Interviewer: The target is a lipocalin-like domain-containing protein from Rhodonellum: MDQGQTEVMAGHFLVGNWTNFEYEMDAFTMEKSKNLASNVYGYSFRKDGTLIQRSNSGWCGTPPVVTSDFQGTWRILGEEVIIEAKYWGGISVQTWKVTQLSNKTLRIEILSSEYREE

The starting minibinder is: QNFEALMANDDPQRQDQLTEEIQKMVKNKIKDRRLIRRIKRRRRRKLKKGKLSKKRKAAIRYQLRLLDQ

Backbone model:
Amino acid sequence: MDQGQTEVMAGHFLVGNWTNFEYEMDAFTMEKSKNLASNVYGYSFRKDGTLIQRSNSGWCGTPPVVTSDFQGTWRILGEEVIIEAKYWGGISVQTWKVTQLSNKTLRIEILSSEYREE
Amino acid sequence: QNFEALMANDDPQRQDQLTEEIQKMVKNKIKDRRLIRRIKRRRRRKLKKGKLSKKRKAAIRYQLRLLDQ
Repeated sequence: MDQGQTEVMAGHFLVGNWTNFEYEMDAFTMEKSKNLASNVYGYSFRKDGTLIQRSNSGWCGTPPVVTSDFQGTWRILGEEVIIEAKYWGGISVQTWKVTQLSNKTLRIEILSSEYREE
Repeated sequence: QNFEALMANDDPQRQDQLTEEIQKMVKNKIKDRRLIRRIKRRRRRKLKKGKLSKKRKAAIRYQLRLLDQ
């Protein structure tokens, strides 16, 4: 990551922990949190362009939900955010556009989503 | 949770949430037959498209098995 990306990301509003996802047809919202709760879906975005995705450990299992922490990266490209993260099915690459930002809530449109087997 | 929104995209995060919502519906014995039929139809259609990895197909088949309970 070059110096320009590092400075943009260090002060970026995404840095921190996010959880409590609510889904719309073309978008979702998530809320800022001090910590990620055990076995609850979330993201932790770090200043250095890495992220943690807390999501299902596998595609099946008996309830309750069991999560794992998956590694990923994020970067800024203009007004878009490129998210690449591992999950139980491989690697997901998404392009996000932030459409609303309040004190504790982000609304994100997913512009594209692609996945590969790992 | 809005099943239409969860099924509108095949994003891994939505698939995880969709599985959880289906598990909740089964656990709580919710018997909305029209909703269940609609979910099954759309998940079956997704399987037939043939673009999914083996693991992702397995995830959808799991969802269908839950709905058959």

Designer: Every structure and binding outcome here is predicted, not measured.

Interviewer: The first step gives the binder alanine in place of Leu6, leucine in place of Lys54 and leucine in place of Ala58.

Designer: Leu6 rests on target Tyr23, Lys54 grazes target Glu117, and Ala58 meets target Trp59. The combination is computed to be strongly unfavorable. No reliable bound arrangement emerges, so no single replacement can be blamed.

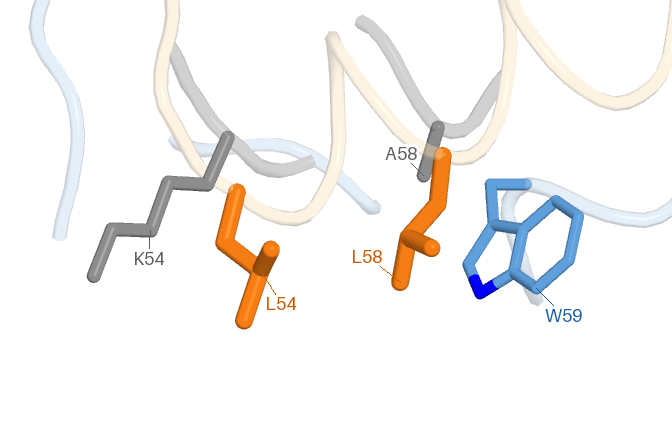
Leucines in place of binder Lys54 and Ala58, with old side chains gray, new ones orange and target Trp59 blue. Dashes in these pictures mark polar contacts in a single prediction; the description keeps to bonds found in a majority of the models.

Interviewer: What about glycine in place of Ser53 and tyrosines in place of Ala58 and Ala59?

Designer: Ser53 touches target Glu117; both alanines, in helix 4, meet target Trp59, and Ala59 also meets target Trp88. This ranks lower. The tyrosines keep those partners and Gly53's backbone hydrogen-bonds to Glu117, but binder Tyr62 leaves Trp59, possibly through crowding.

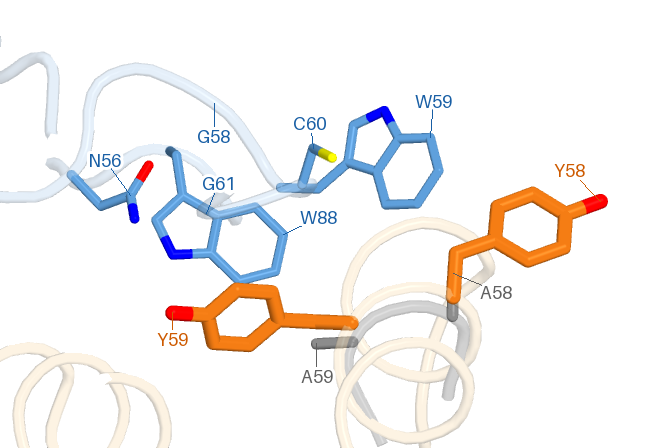
Tyrosines in place of Ala58 and Ala59, with target Trp59, Cys60 and Trp88.

Interviewer: And phenylalanine in place of Glu20?

Designer: Glu20, in helix 2, hydrogen-bonds to target Tyr41 and touches target Val65. The replacement is favored by the calculation and becomes the current lead. The ring lies against both, suggesting this patch accepts nonpolar contact, and binder Arg56 gains a salt bridge to target Glu117.

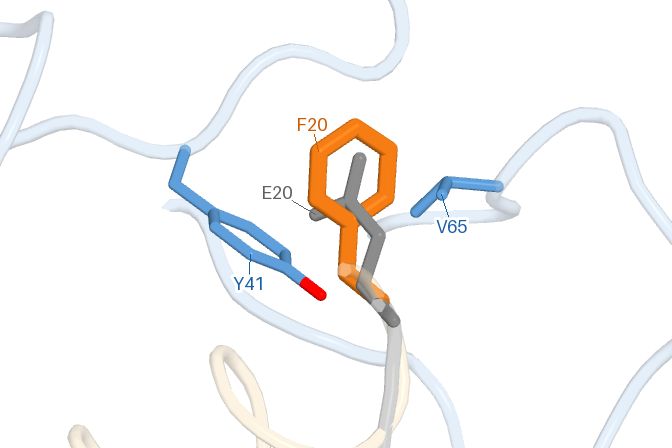
Phenylalanine in place of Glu20, with target Tyr41 and Val65.

Interviewer: Next come arginine in place of Gln1, phenylalanine in place of Asn2 and tryptophan in place of Arg56.

Designer: Gln1 contacts target Phe21 and Glu22, Asn2 brushes target Tyr23, and Arg56 meets target Tyr115 and Glu117. The set is predicted to be deleterious. Trp56 reaches target Tyr87, Trp88 and Tyr115, but the salt bridge goes and the first two positions hold no stable contact. Either loss could matter.

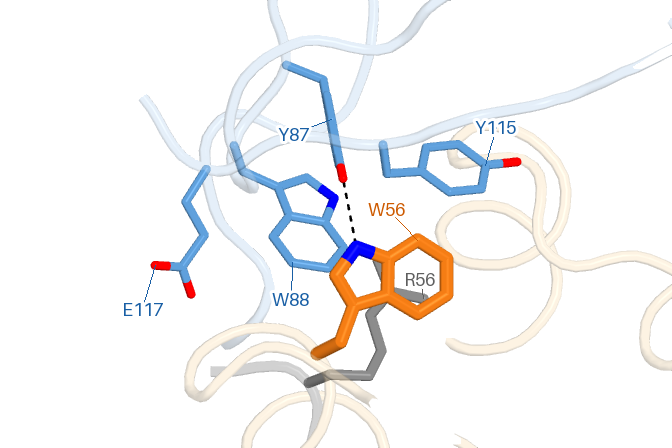
Tryptophan in place of Arg56, with target Tyr87, Trp88, Tyr115 and Glu117.

Interviewer: How does lysine in place of Pro12 fare?

Designer: Pro12 begins helix 2, against target Tyr87 and Tyr115. Lysine ranks far lower, despite adding hydrogen bonds to target Tyr43 and Gln53. Binder Asp10 and Asp11 both lose contacts, so proline's rigidity may position the preceding loop.

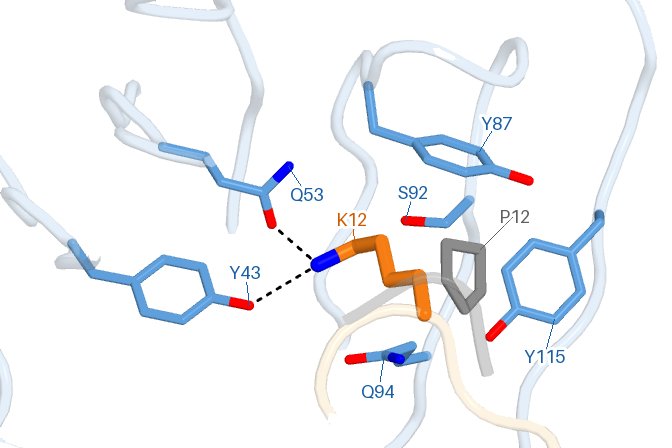
Lysine in place of Pro12, with target Tyr43, Gln53, Tyr87 and Tyr115.

Interviewer: And phenylalanine in place of Arg14?

Designer: Arg14, in helix 2, lies against target Tyr23 and hydrogen-bonds to the backbone of target Glu24. Phenylalanine is predicted to be beneficial and joins the current lead. It contacts target Tyr23, Asp26 and Ile110, while binder Asn9 and Asp11 gain hydrogen bonds. A broad ring probably covers this partly hydrophobic surface better than a flexible, charged chain.

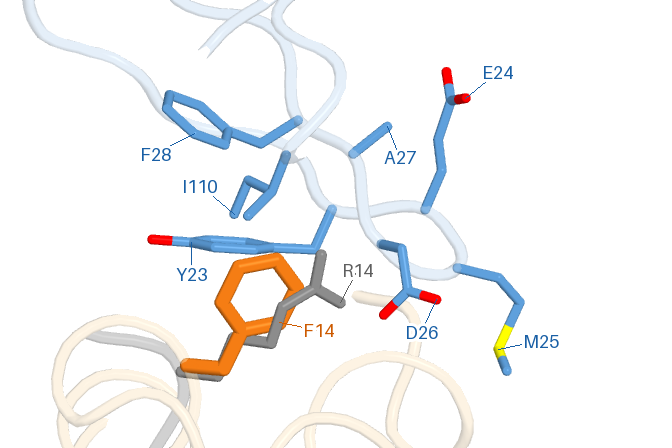
Phenylalanine in place of Arg14, with target Tyr23, Glu24, Asp26 and Ile110.

Interviewer: What does isoleucine in place of Leu52 do?

Designer: This loop residue has no lasting contact with the target. The replacement is predicted to be neutral and is not kept. Isoleucine finds no partner either, which probably explains it.

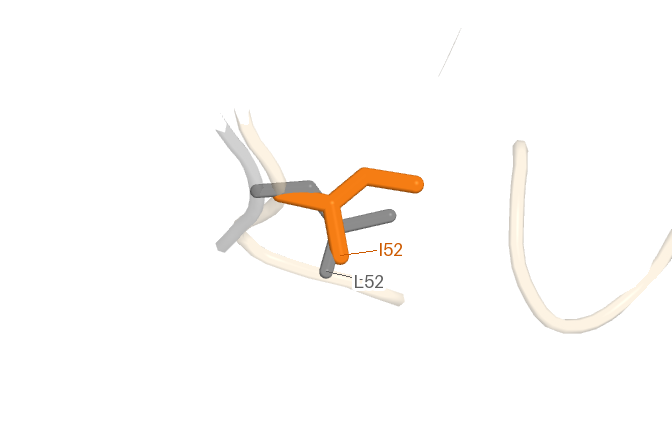
Isoleucine in place of Leu52, with no target residue near enough to draw.

Interviewer: And lysine in place of Ala59?

Designer: In the current lead, Ala59 only grazes target Trp59. Lysine is strongly disfavored by the calculation. It reaches target Trp59 and Trp88, but binder Asp11, Gln13 and Phe14 lose contacts. A long side chain here may shift the whole binder.

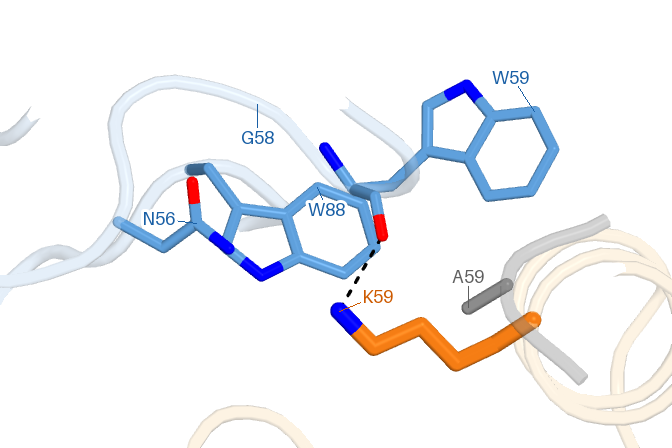
Lysine in place of Ala59, with target Trp59 and Trp88.

Interviewer: The next step puts leucine in place of Asp10.

Designer: Asp10, in the loop before helix 2, just brushes target Tyr115. Leucine ranks far lower, with no dependable binding position. So slight a contact doesn't explain that; perhaps aspartate supports the loop's shape.

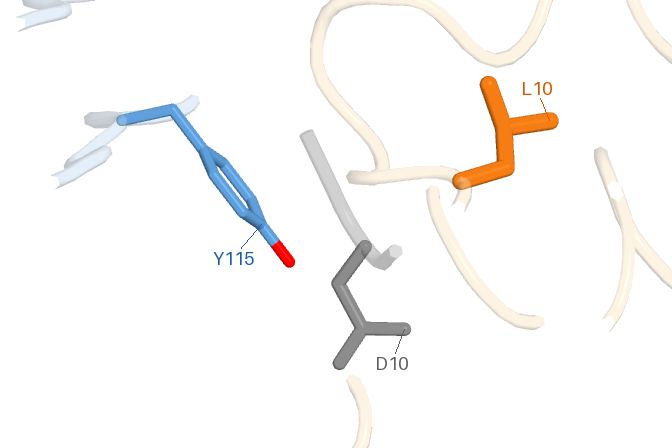
Leucine in place of Asp10, overlaid on the earlier design's pose, with target Tyr115.

Interviewer: What about isoleucine in place of Phe14?

Designer: The ring spans target Tyr23, Asp26 and Ile110. Isoleucine is computed to be highly unfavorable. It retains only Tyr23, suggesting that this position needs the ring's reach and shape as well as hydrophobicity.

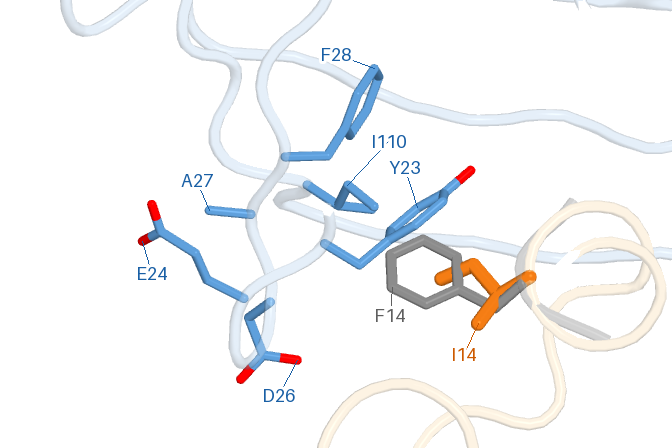
Isoleucine in place of Phe14, with target Tyr23, Asp26 and Ile110.

Interviewer: Now take serine in place of Asp11, phenylalanine in place of Thr19 and aspartate in place of Phe20.

Designer: Asp11 hydrogen-bonds to target Gln94 and Ser113, Thr19 skims target Asn56 and Trp59, and Phe20 touches target Val65. The trio ranks higher, and all three enter the current lead. Ser11 keeps both bonds, Phe19 covers target Trp59 and Cys60, and Asp20 hydrogen-bonds to target Tyr41. The added aromatic packing may help, but no replacement's share is isolated.

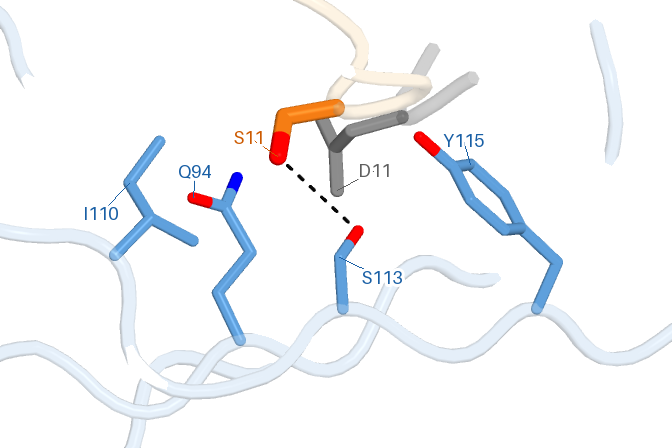
Serine in place of Asp11, with target Gln94 and Ser113.

Interviewer: And glutamate in place of Gln13?

Designer: Gln13, in helix 2, nestles against target Phe21 and Phe28 and hydrogen-bonds to target Tyr43 and Gln94, while its backbone bonds to target Tyr23. Glutamate is disfavored by the calculation. It touches Tyr23 and keeps only the Gln94 bond. Although similar in shape, it brings a charge that probably suits this aromatic pocket poorly.

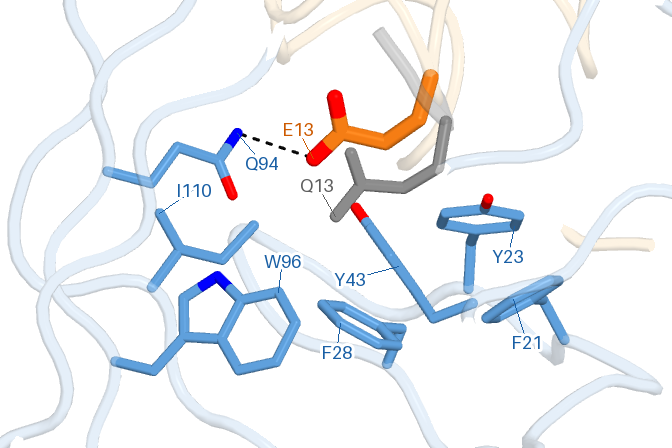
Glutamate in place of Gln13, with target Phe21, Phe28, Tyr43 and Gln94.

Interviewer: How about tyrosine in place of Ser11?

Designer: Ser11 links its loop to target Gln94 and Ser113. Tyrosine ranks lower. It hydrogen-bonds to target Asp26 and touches target Ile110 and Ser113, apparently a poor trade for serine's two bonds.

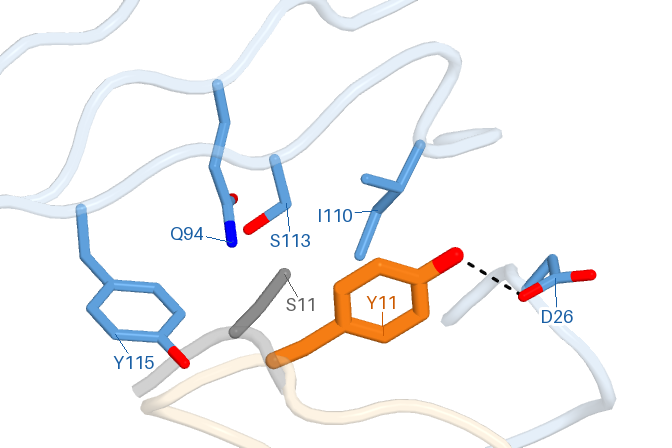
Tyrosine in place of Ser11, with target Asp26, Gln94, Ile110 and Ser113.

Interviewer: And histidine in place of Ser11?

Designer: The same two serine bonds are at stake. Histidine is computed to be unfavorable. It still touches target Gln94 and Ser113 but hydrogen-bonds to target Ser92 instead, perhaps because a ring cannot match serine's short reach.

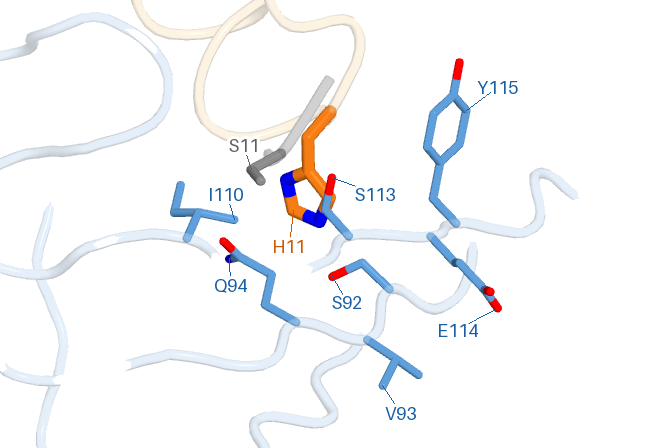
Histidine in place of Ser11, with target Ser92, Gln94 and Ser113.

Interviewer: What happens with aspartate in place of Gln13?

Designer: Gln13 reaches target Phe21, Tyr23, Phe28, Tyr43 and Gln94. Aspartate is predicted to be deleterious. Only the Gln94 bond survives; the side chain is probably too short for the pocket, besides being charged.

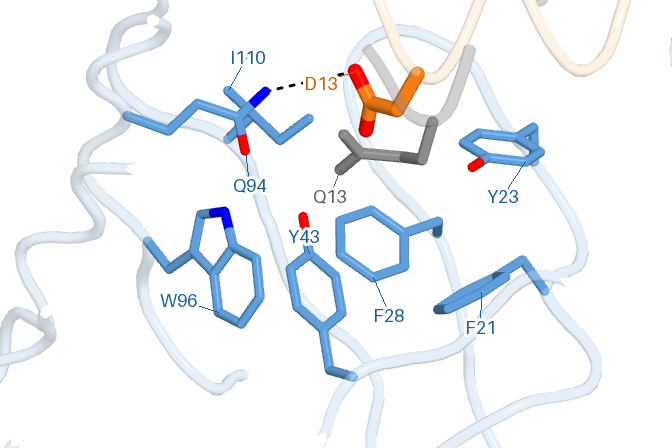
Aspartate in place of Gln13, with target Phe21, Phe28, Tyr43 and Gln94.

Interviewer: This step combines aspartate in place of Ser11, proline in place of Gln13 and glycine in place of Gln17.

Designer: Ser11 bonds to target Gln94 and Ser113, Gln13 fills its pocket, and Gln17 leans on target Tyr23. Together the replacements rank lower. Asp11 bonds to target Tyr87 and Ser113, Pro13 keeps the aromatic contacts without glutamine's side-chain bonds, and Gly17 hardly reaches the target. Any of these could contribute.

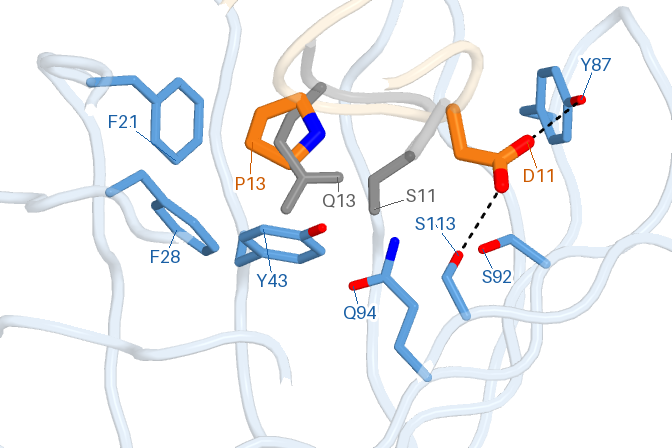
Proline in place of Gln13 and aspartate in place of Ser11, with target Phe21, Phe28, Tyr87 and Ser113.

Interviewer: And tryptophan in place of Ser11?

Designer: Serine's partners are again target Gln94 and Ser113. The calculation disfavors tryptophan. It lies against target Asp26, Ile110 and Ser113 without hydrogen bonding, and binder Gln13 loses pocket contacts, suggesting that the bulk dislodges it.

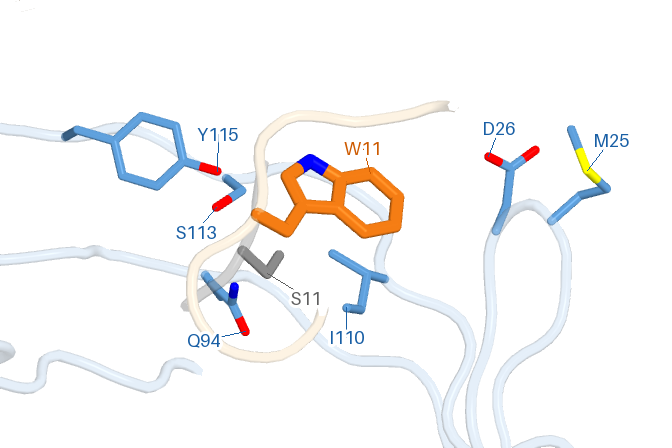
Tryptophan in place of Ser11, with target Asp26, Ile110 and Ser113.

Interviewer: What about leucine in place of Gln13, aspartate in place of Arg56 and histidine in place of Ala58?

Designer: Gln13 occupies the aromatic pocket, Arg56 lies along target Trp88 and Tyr115, and Ala58 meets target Trp59. The set is computed to be unfavorable. Leu13 keeps aromatic contacts but no hydrogen bonds, Asp56 trades its packing for a bond to target Tyr87, and His58 stays on Trp59. The losses at binder positions 13 and 56 are both plausible causes.

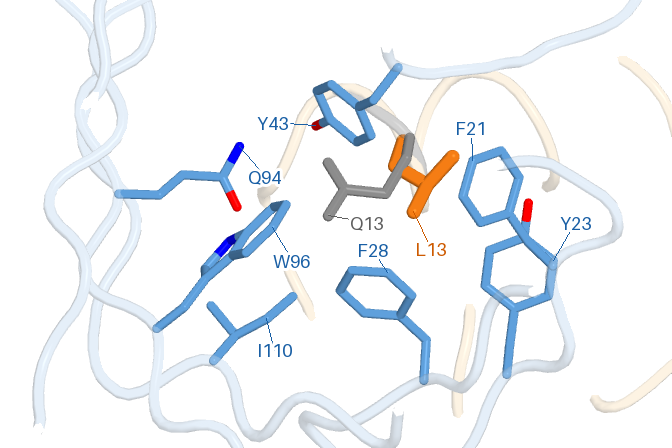
Leucine in place of Gln13, with target Phe21, Tyr23 and Phe28.

Interviewer: Which design is best overall?

Designer: The one carrying Ser11, Phe14, Phe19 and Asp20. It ranks far higher than the start, with a confidently predicted interface: QNFEALMANDSPQFQDQLFDEIQKMVKNKIKDRRLIRRIKRRRRRKLKKGKLSKKRKAAIRYQLRLLDQ

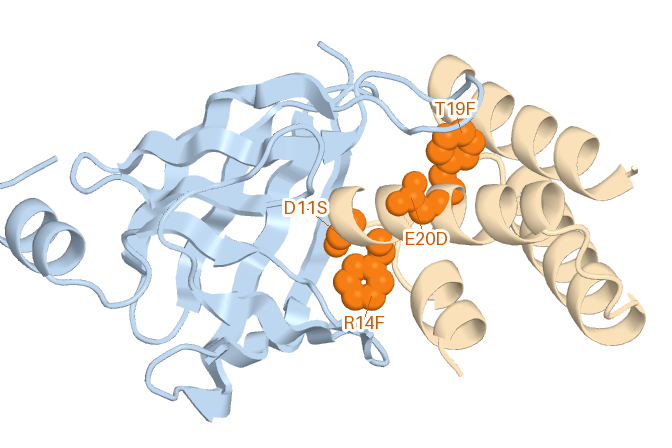
The final complex, with the target pale blue, the binder pale orange and side chains that differ from the start as orange spheres.

Interviewer: So what does this target want from a binder?

Designer: The predictions favor an interface centred on helix 2. That means an aromatic ring at 14 against target Tyr23, Phe28 and Ile110, a neutral glutamine at 13 bonding to target Tyr43 and Gln94, and proline at 12. Just before it, they favor a small polar residue at 11 for target Gln94 and Ser113. Binder Phe19, on target Trp59, and Asp20, on target Tyr41, have support only as a set with Ser11.

In helix 4, the favored designs keep alanines at 58 and 59 against target Trp59, and arginine at 56 along target Trp88 and Tyr115, though only position 59 is changed on its own. The predictions argue against rings at 11, acids at 13, isoleucine at 14, lysine at 12 or 59, and leucine at 10, even where a replacement adds contacts.